Student: The target is the archaeal small ribosomal subunit protein eS6.

Target sequence: MEFILCIGDPRTGKTYRLDLDKEKGSVLMGKKIGDIVPGESLGLPGYRLKITGGRDKDGFPLHPGVHGTIRKKILLSGGPGFRPRHKGDRRTKLVRGNILLEDVKQINLKVVEWGPEPIDNYLGKKEEEGGGADSKNE

Starting binder sequence: QEPTQEDIINLLDNLIDELDQQGDEENEKIIDGIEFLIDTIENMGPFDKQYIIDELEEMDNDELDYIIDLLRQ

Folding the sequences together gives this model.
Amino acid sequence: MEFILCIGDPRTGKTYRLDLDKEKGSVLMGKKIGDIVPGESLGLPGYRLKITGGRDKDGFPLHPGVHGTIRKKILLSGGPGFRPRHKGDRRTKLVRGNILLEDVKQINLKVVEWGPEPIDNYLGKKEEEGGGADSKNE
Amino acid sequence: QEPTQEDIINLLDNLIDELDQQGDEENEKIIDGIEFLIDTIENMGPFDKQYIIDELEEMDNDELDYIIDLLRQ
Repeated sequence: MEFILCIGDPRTGKTYRLDLDKEKGSVLMGKKIGDIVPGESLGLPGYRLKITGGRDKDGFPLHPGVHGTIRKKILLSGGPGFRPRHKGDRRTKLVRGNILLEDVKQINLKVVEWGPEPIDNYLGKKEEEGGGADSKNE
Repeated sequence: QEPTQEDIINLLDNLIDELDQQGDEENEKIIDGIEFLIDTIENMGPFDKQYIIDELEEMDNDELDYIIDLLRQ
């Protein structure tokens, strides 16, 4: 099972996209949107990252207001899955619950506490298989 | 000269409205994808132009070409 991890660093303005294998991704299983995870679990010592969102393998967004791991049609007035054009607009949309399991494909994280070294030092130290891995993110 | 995060979100919102007005059920997937991208941008904080371009290209829809071209300038 592979996960796509998108880490946004508001200090540098960079977004890091990386593929995690099942073993590394397992530290995120059972957590929910809004949880803060220690960066040590993700290979980023000293960092703290907030889970801000994600989507499952079929593309349905995880919704912070929907508890659990199932997909559910809910009437949305805003947030993940629906952007209202006018005040009061609502639409029924299929969303996925807020708890991370192995059916999740993409997990969005935001840096909220920075470690002693830039993220590039950790993510750029290993060559990725398949090329393009050492291209800059600056 | 460079578009701001708010500028891009406004363009994406206008595209959602245009696609929704077409009434084509096939647009629902693209609308859902654009809404997720906007939510990602707003919640992660950084404006990363290349990330936005990459996500829009993965949607593989001709209606997105003008935004992709704008971002590439």

All structures and binding changes here are computed predictions, not laboratory measurements.

Does the binder hold on more tightly or more loosely with leucine in place of Glu35 and valine in place of Pro46?

Tutor: Far more tightly, by prediction, so this mutant becomes the current lead. Position 35 trades a salt bridge with target Lys93 for packing against target Gly81 and Arg83. Val46, on the binder's strand, keeps proline's contacts and adds target Pro10. Valine suits strands, but either mutation could supply the gain.

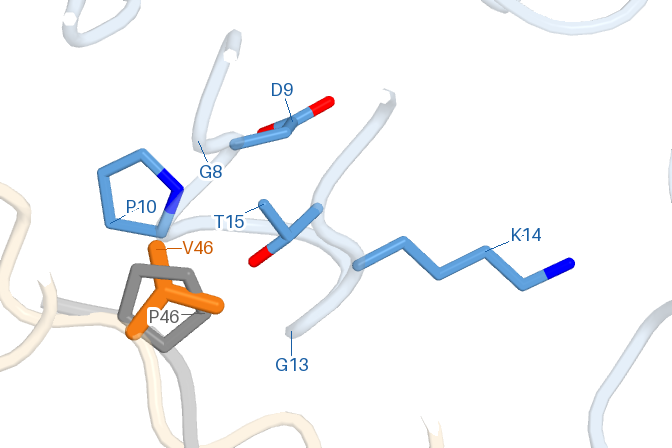
Valine (orange) in place of Pro46 (gray), with target residues in blue, including Gly8, Pro10 and Lys14. Each close-up shows one of several predicted models, with close polar atoms joined by dashes; the text counts only contacts that most of the models share.

Student: I only want improvements. Does glycine in place of Asp20, with asparagine in place of Asp39 and glutamine in place of Glu55, qualify?

Tutor: It doesn't; predicted binding falls sharply, and no reliable bound structure emerges. In the current lead, Asp20 and Glu55 pair with target Arg91 and Arg17, while Asp39 rests on target Pro80. Removing these acids plausibly weakens attraction to a basic surface.

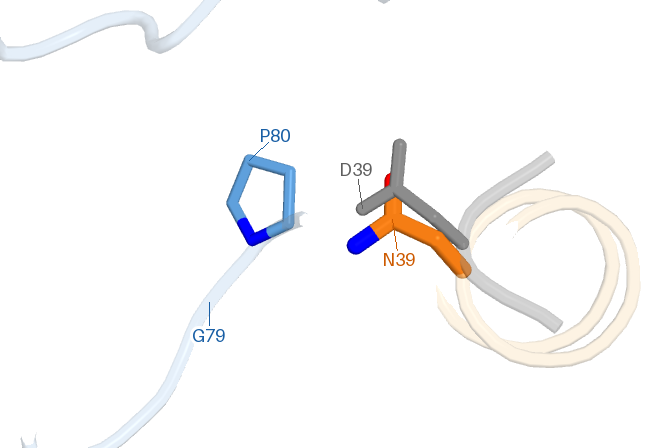
Asparagine in place of Asp39, overlaid on the earlier pose beside target Gly79 and Pro80.

Student: Do glutamate in place of Leu35 and glutamine in place of Glu58 cost anything?

Tutor: Yes, some predicted binding is lost. Glu35 forms salt bridges with target Arg85 and Lys93, but Gln58 gives up the bridge to target Arg17, and binder Asp13 and Thr40 lose packing. The contacts don't settle which mutation is responsible.

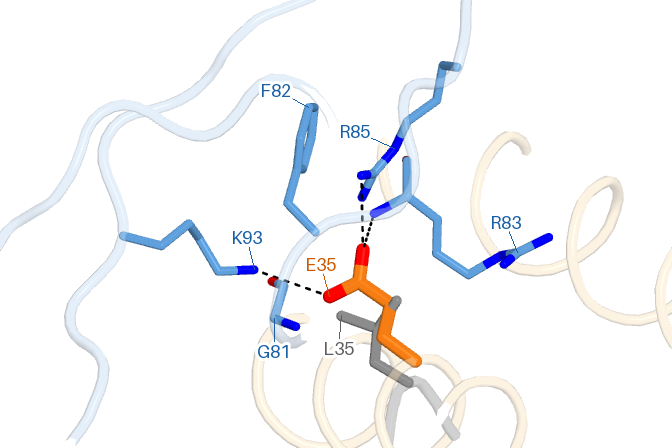
Glutamate in place of Leu35, near target Arg83, Arg85 and Lys93.

Student: Tell me what leucine in place of both Met44 and Met59 does to affinity.

Tutor: It lowers predicted affinity. Met44, in the second helix, lies across target Cys6, Ile7, Gly8 and Asn108, whereas Leu44 keeps only Gly8. Position 59 has no lasting contact either way, so leucine's shorter reach at 44 may be the trouble in this setting.

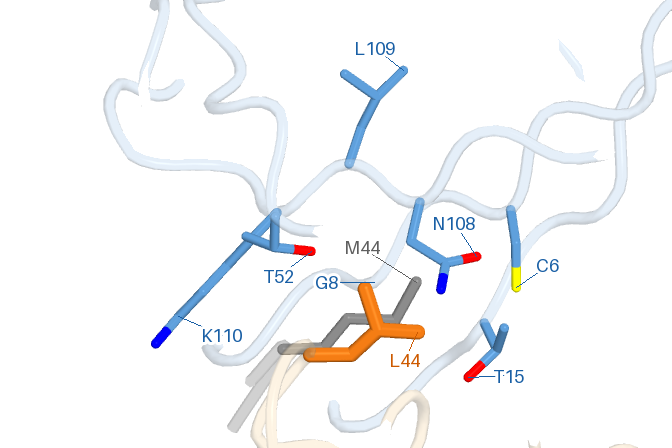
Leucine in place of Met44, near target Cys6, Gly8 and Asn108.

Student: Is binding enhanced by glutamate in place of Asp20, isoleucine in place of Gly33 and glutamine in place of Glu58?

Tutor: No, modelled binding is greatly reduced, and the mutant cannot be placed with confidence. The salt bridges from Asp20 and Glu58 to target Arg91 and Arg17 are at risk, and isoleucine adds nonpolar bulk near target Arg55. Any of these could contribute.

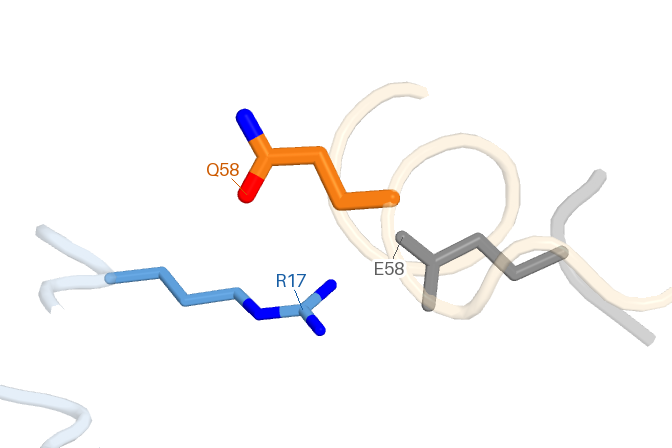
Glutamine in place of Glu58, overlaid on the earlier pose beside target Arg17.

Student: Is binding tighter or looser with aspartate in place of Gly33 and leucine in place of Met44?

Tutor: Neither; it is predicted to be about the same, so the current lead stays. Asp33 gains a salt bridge with target Arg55. Leu44 exchanges target Ile7 for Leu109, and binder Leu35 leaves target Gly81. Gains and losses may cancel.

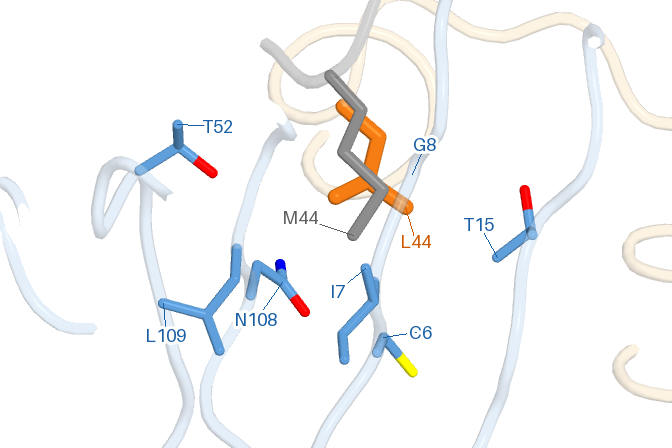
Leucine in place of Met44, near target Cys6, Ile7, Gly8 and Leu109.

Student: Does alanine in place of Val46, with proline in place of Lys49 and valine in place of Glu58, qualify as an improvement?

Tutor: It doesn't; computed binding goes down. The smaller Ala46 loses target Asp9, Pro10 and Lys14, and Val58 cannot pair with target Arg17. Position 49 makes no steady contact, though proline could affect the binder's third helix.

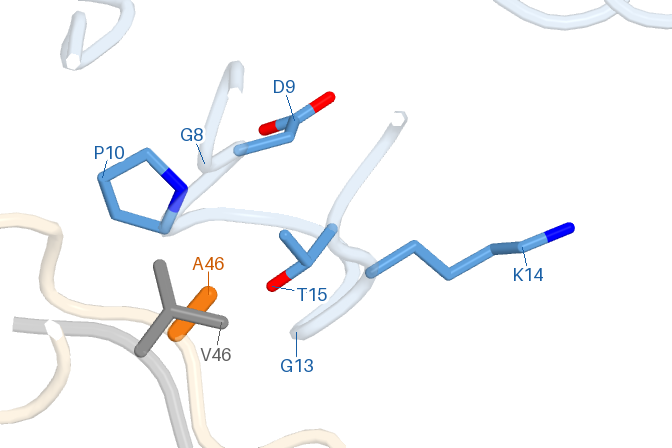
Alanine in place of Val46, near target Gly8, Pro10 and Gly13.

Student: Does isoleucine in place of Glu42 cost any binding?

Tutor: No cost; predicted binding holds, though the mutation isn't kept. Glu42 forms a salt bridge with target Arg83, which isoleucine only grazes. That bridge therefore seems dispensable here, as can happen when water competes for surface charges.

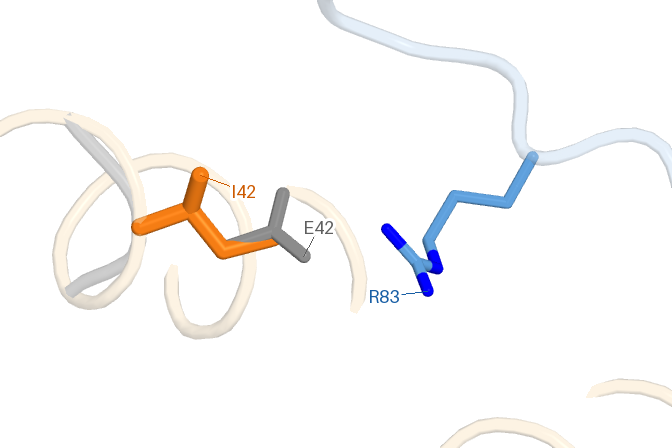
Isoleucine in place of Glu42, beside target Arg83.

Student: What do glutamine in place of Asp32 and serine in place of Thr40 do to affinity?

Tutor: They leave predicted affinity about unchanged, and the current lead stands. Gln32 loses the salt bridge to target Lys93. Ser40 loses packing against target Asn108 but still hydrogen-bonds to it, suggesting that a hydroxyl may be enough there.

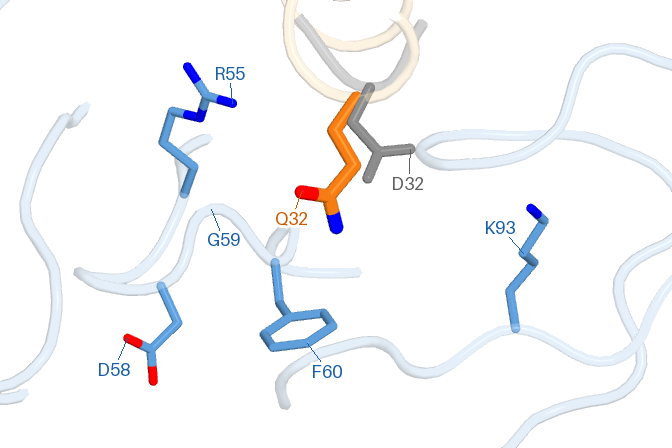
Glutamine in place of Asp32, near target Asp58, Phe60 and Lys93.

Student: Do proline in place of Asp17 and alanine in place of Lys49 enhance binding?

Tutor: No, they reduce it in the prediction. Pro17 still touches target Arg85 but cannot form aspartate's salt bridge. Lacking a backbone amide hydrogen, it may also disturb the first helix. Position 49 has no stable target contact before or after.

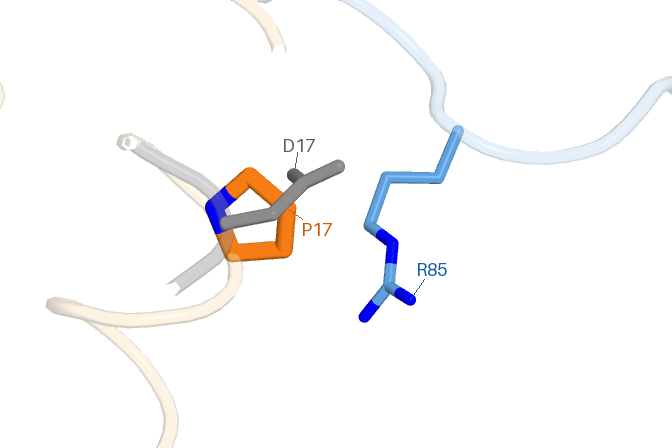
Proline in place of Asp17, beside target Arg85.

Student: Does the mutant with isoleucine in place of Phe36 and glutamine in place of Asp39 bind more tightly or more loosely?

Tutor: Far more loosely, as modelled, with no dependable pose. In the current lead, Phe36 covers target Gly54, Arg55 and Gln106, and Asp39 meets target Pro80. A flat ring may fit over that glycine better than branched isoleucine does, although Gln39 could share the blame.

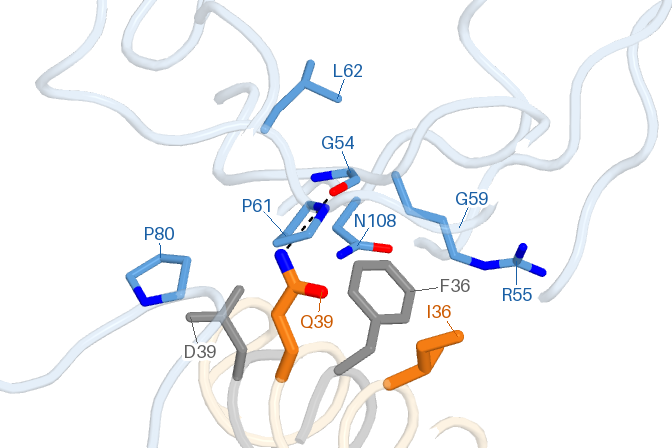
Isoleucine in place of Phe36 and glutamine in place of Asp39, near target Gly54, Arg55 and Pro80.

Student: Would leucine in place of Val46, tryptophan in place of Phe47 and proline in place of Asp48 make the cut?

Tutor: No; expected binding drops steeply, and the binder's placement becomes uncertain. Asp48 normally hydrogen-bonds to the backbone of target Thr15, while Val46 and, marginally, Phe47 meet target Gly13. Proline may distort this binder strand, and its enlarged neighbours may crowd it.

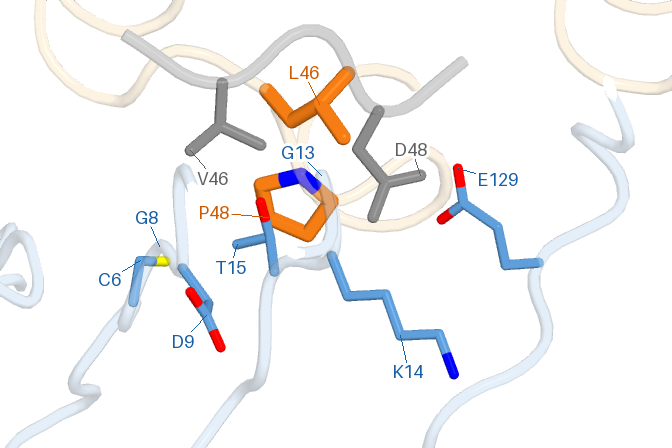
Leucine in place of Val46 and proline in place of Asp48, near target Gly13, Lys14 and Thr15.

Student: Does aspartate in place of Gly33, alone, cost anything?

Tutor: No, it gains predicted binding and gives the new current lead. Glycine hardly reaches target Arg55, but aspartate forms a salt bridge with it, and binder Asp32 adds a backbone hydrogen bond to the same arginine. This suggests that Leu44 cancels the benefit in the earlier pairing.

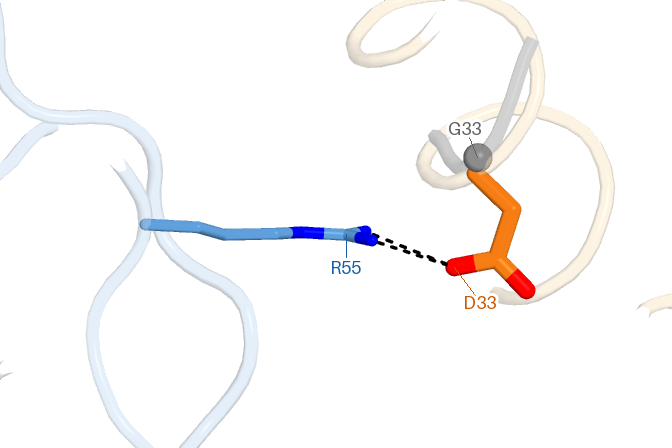
Aspartate in place of Gly33, beside target Arg55.

Student: Tell me how affinity responds to lysine in place of Asp17, glutamate in place of Leu35 and arginine in place of Asn43.

Tutor: Predicted affinity rises, and all three join the current lead. Glu35 bridges to target Arg85 and Lys93 and hydrogen-bonds to the backbone of target Arg83. Lys17 loses a salt bridge but lies against target Arg85 and His86, while Arg43 settles onto target Thr52 and Pro80. Since Glu35 also appears in a losing mutant, its value may depend on its company.

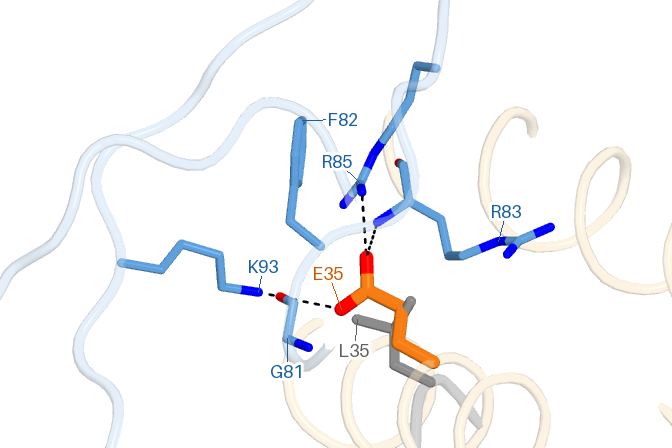
Glutamate in place of Leu35, near target Phe82, Arg83, Arg85 and Lys93.

Student: Does isoleucine in place of Asp13, with serine in place of both Asp39 and Tyr51, enhance binding?

Tutor: No, it greatly reduces computed binding. Ile13 touches target Arg83 without the former salt bridge, and Ser39 scarcely reaches target Pro80. Ser51 hydrogen-bonds to target Thr15 but loses the ring's packing there and on target Cys6. Lost charge and lost bulk may both matter.

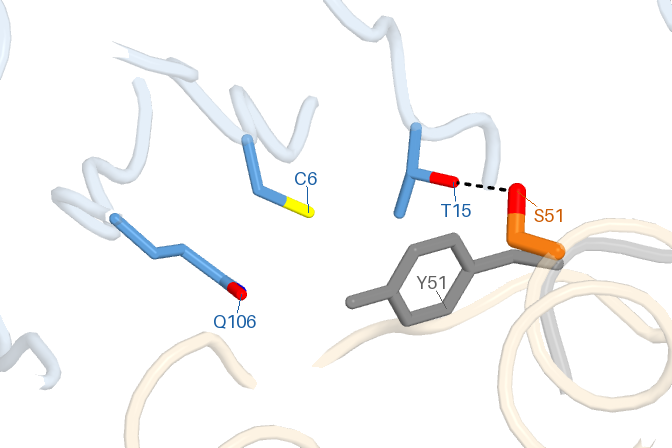
Serine in place of Tyr51, near target Cys6, Thr15 and Gln106.

Student: Is binding tighter or looser with glutamine in place of Lys17, aspartate in place of Glu35 and isoleucine in place of Val46?

Tutor: Looser, by prediction. Asp35 meets target Gly81 but appears too short for glutamate's bridges to target Arg85 and Lys93. Ile46 loses target Lys14, and the first helix sheds some packing, although Gln17 gains a hydrogen bond to the backbone of target Arg83.

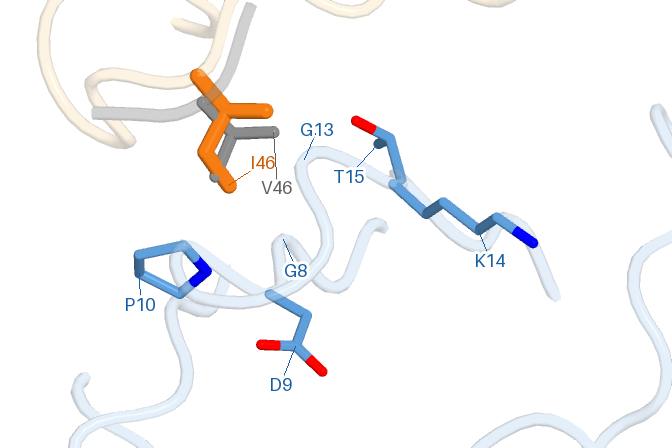
Isoleucine in place of Val46, near target Gly8, Pro10 and Lys14.

Student: Do glutamine in place of Arg43, leucine in place of Met44 and histidine in place of Val46 qualify as an improvement?

Tutor: They don't; modelled binding goes down. Gln43 adds hydrogen bonds to target Thr52 and Asn108, and His46 to target Lys14 and Thr15. However, Leu44 loses target Cys6, Ile7 and Asn108, and His46 loses target Asp9 and Pro10. The polar gains apparently don't repay the lost packing.

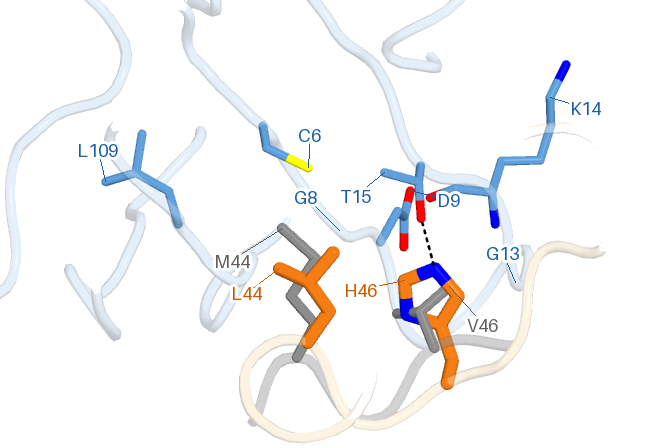
Histidine in place of Val46 and leucine in place of Met44, near target Gly8, Lys14 and Thr15.

Student: Is there a cost to glutamate in place of Asp20, with tyrosine in place of both Phe36 and Arg43?

Tutor: Yes, a large predicted loss. Glu20 keeps the bridge to target Arg85 but not Arg91, and Tyr43 loses target Thr52. Tyr36 retains the ring's contacts and adds a hydrogen bond to target Asn108. These changes don't fully explain so large a drop.

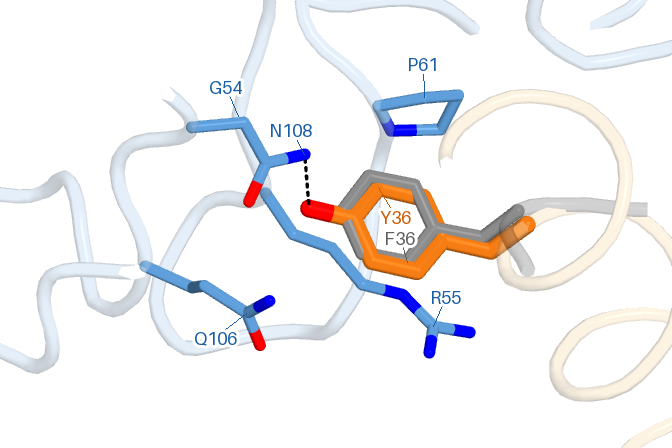
Tyrosine in place of Phe36, near target Gly54, Arg55, Gln106 and Asn108.

Student: What do glutamine in place of Arg43, leucine in place of Met44 and glutamine in place of Glu58 do to affinity?

Tutor: They raise predicted affinity, making this mutant the current lead. Gln43 again hydrogen-bonds to target Thr52 and Asn108, and here Leu44 keeps target Cys6, Ile7, Gly8 and Asn108. Gln58 gives up the bridge to target Arg17. The losing mutant with Gln43 and Leu44 carries His46, so retaining Val46 may help leucine seat itself, though the two also differ at 58.

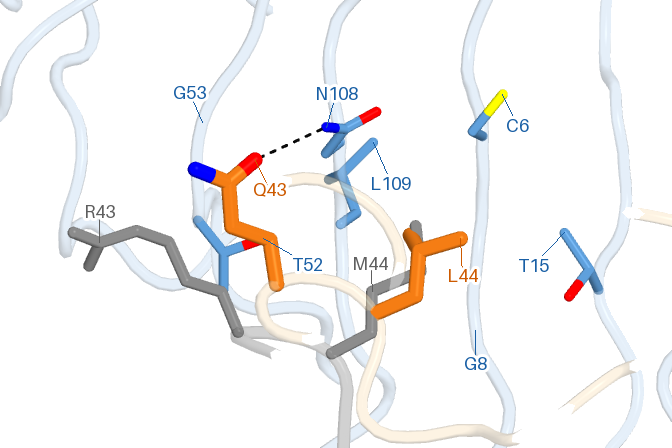
Leucine in place of Met44 and glutamine in place of Arg43, near target Cys6, Gly8, Thr52 and Asn108.

Student: Which design is best overall?

Tutor: That one, with far better predicted binding than the start. It carries Lys17, Asp33, Gln43, Leu44, Val46 and Gln58, with the original Glu35 restored.

Final sequence: QEPTQEDIINLLDNLIKELDQQGDEENEKIIDDIEFLIDTIEQLGVFDKQYIIDELEQMDNDELDYIIDLLRQ

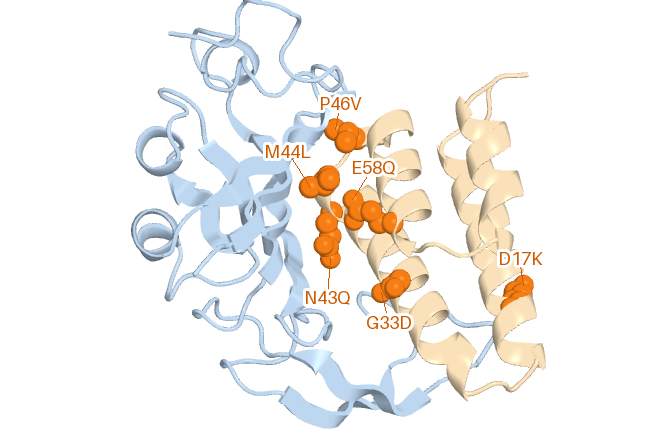
The final complex, with the target pale blue, the binder pale orange and side chains that differ from the start as orange spheres.

Student: What does this target want from a binder?

Tutor: The predictions favor acids facing its basic residues. Binder Asp33 against target Arg55 is the only gain shown by a mutation on its own. Binder Asp13 pairs with target Arg83, Asp20 with target Arg85 and Arg91, and Glu35 with target Arg85 and Lys93. Length seems to matter at 20 and 35, although leucine also serves at 35. The bridges from binder Asp32, Glu42 and Glu58 look more negotiable.

They also favor close packing on the target's strands: aromatic rings at binder Phe36 and Tyr51, compact valine at 46, and methionine or, depending on its neighbours, leucine at 44. Around these, binder Asp39, Thr40, Gln43 and Asp48 supply hydrogen bonds.

They disfavor removing several acids at once, putting proline at 17 or 48, and replacing Asp20, Phe36, Asp39, Val46 or Tyr51. Those warnings all come from combined mutations, so each position's share remains uncertain.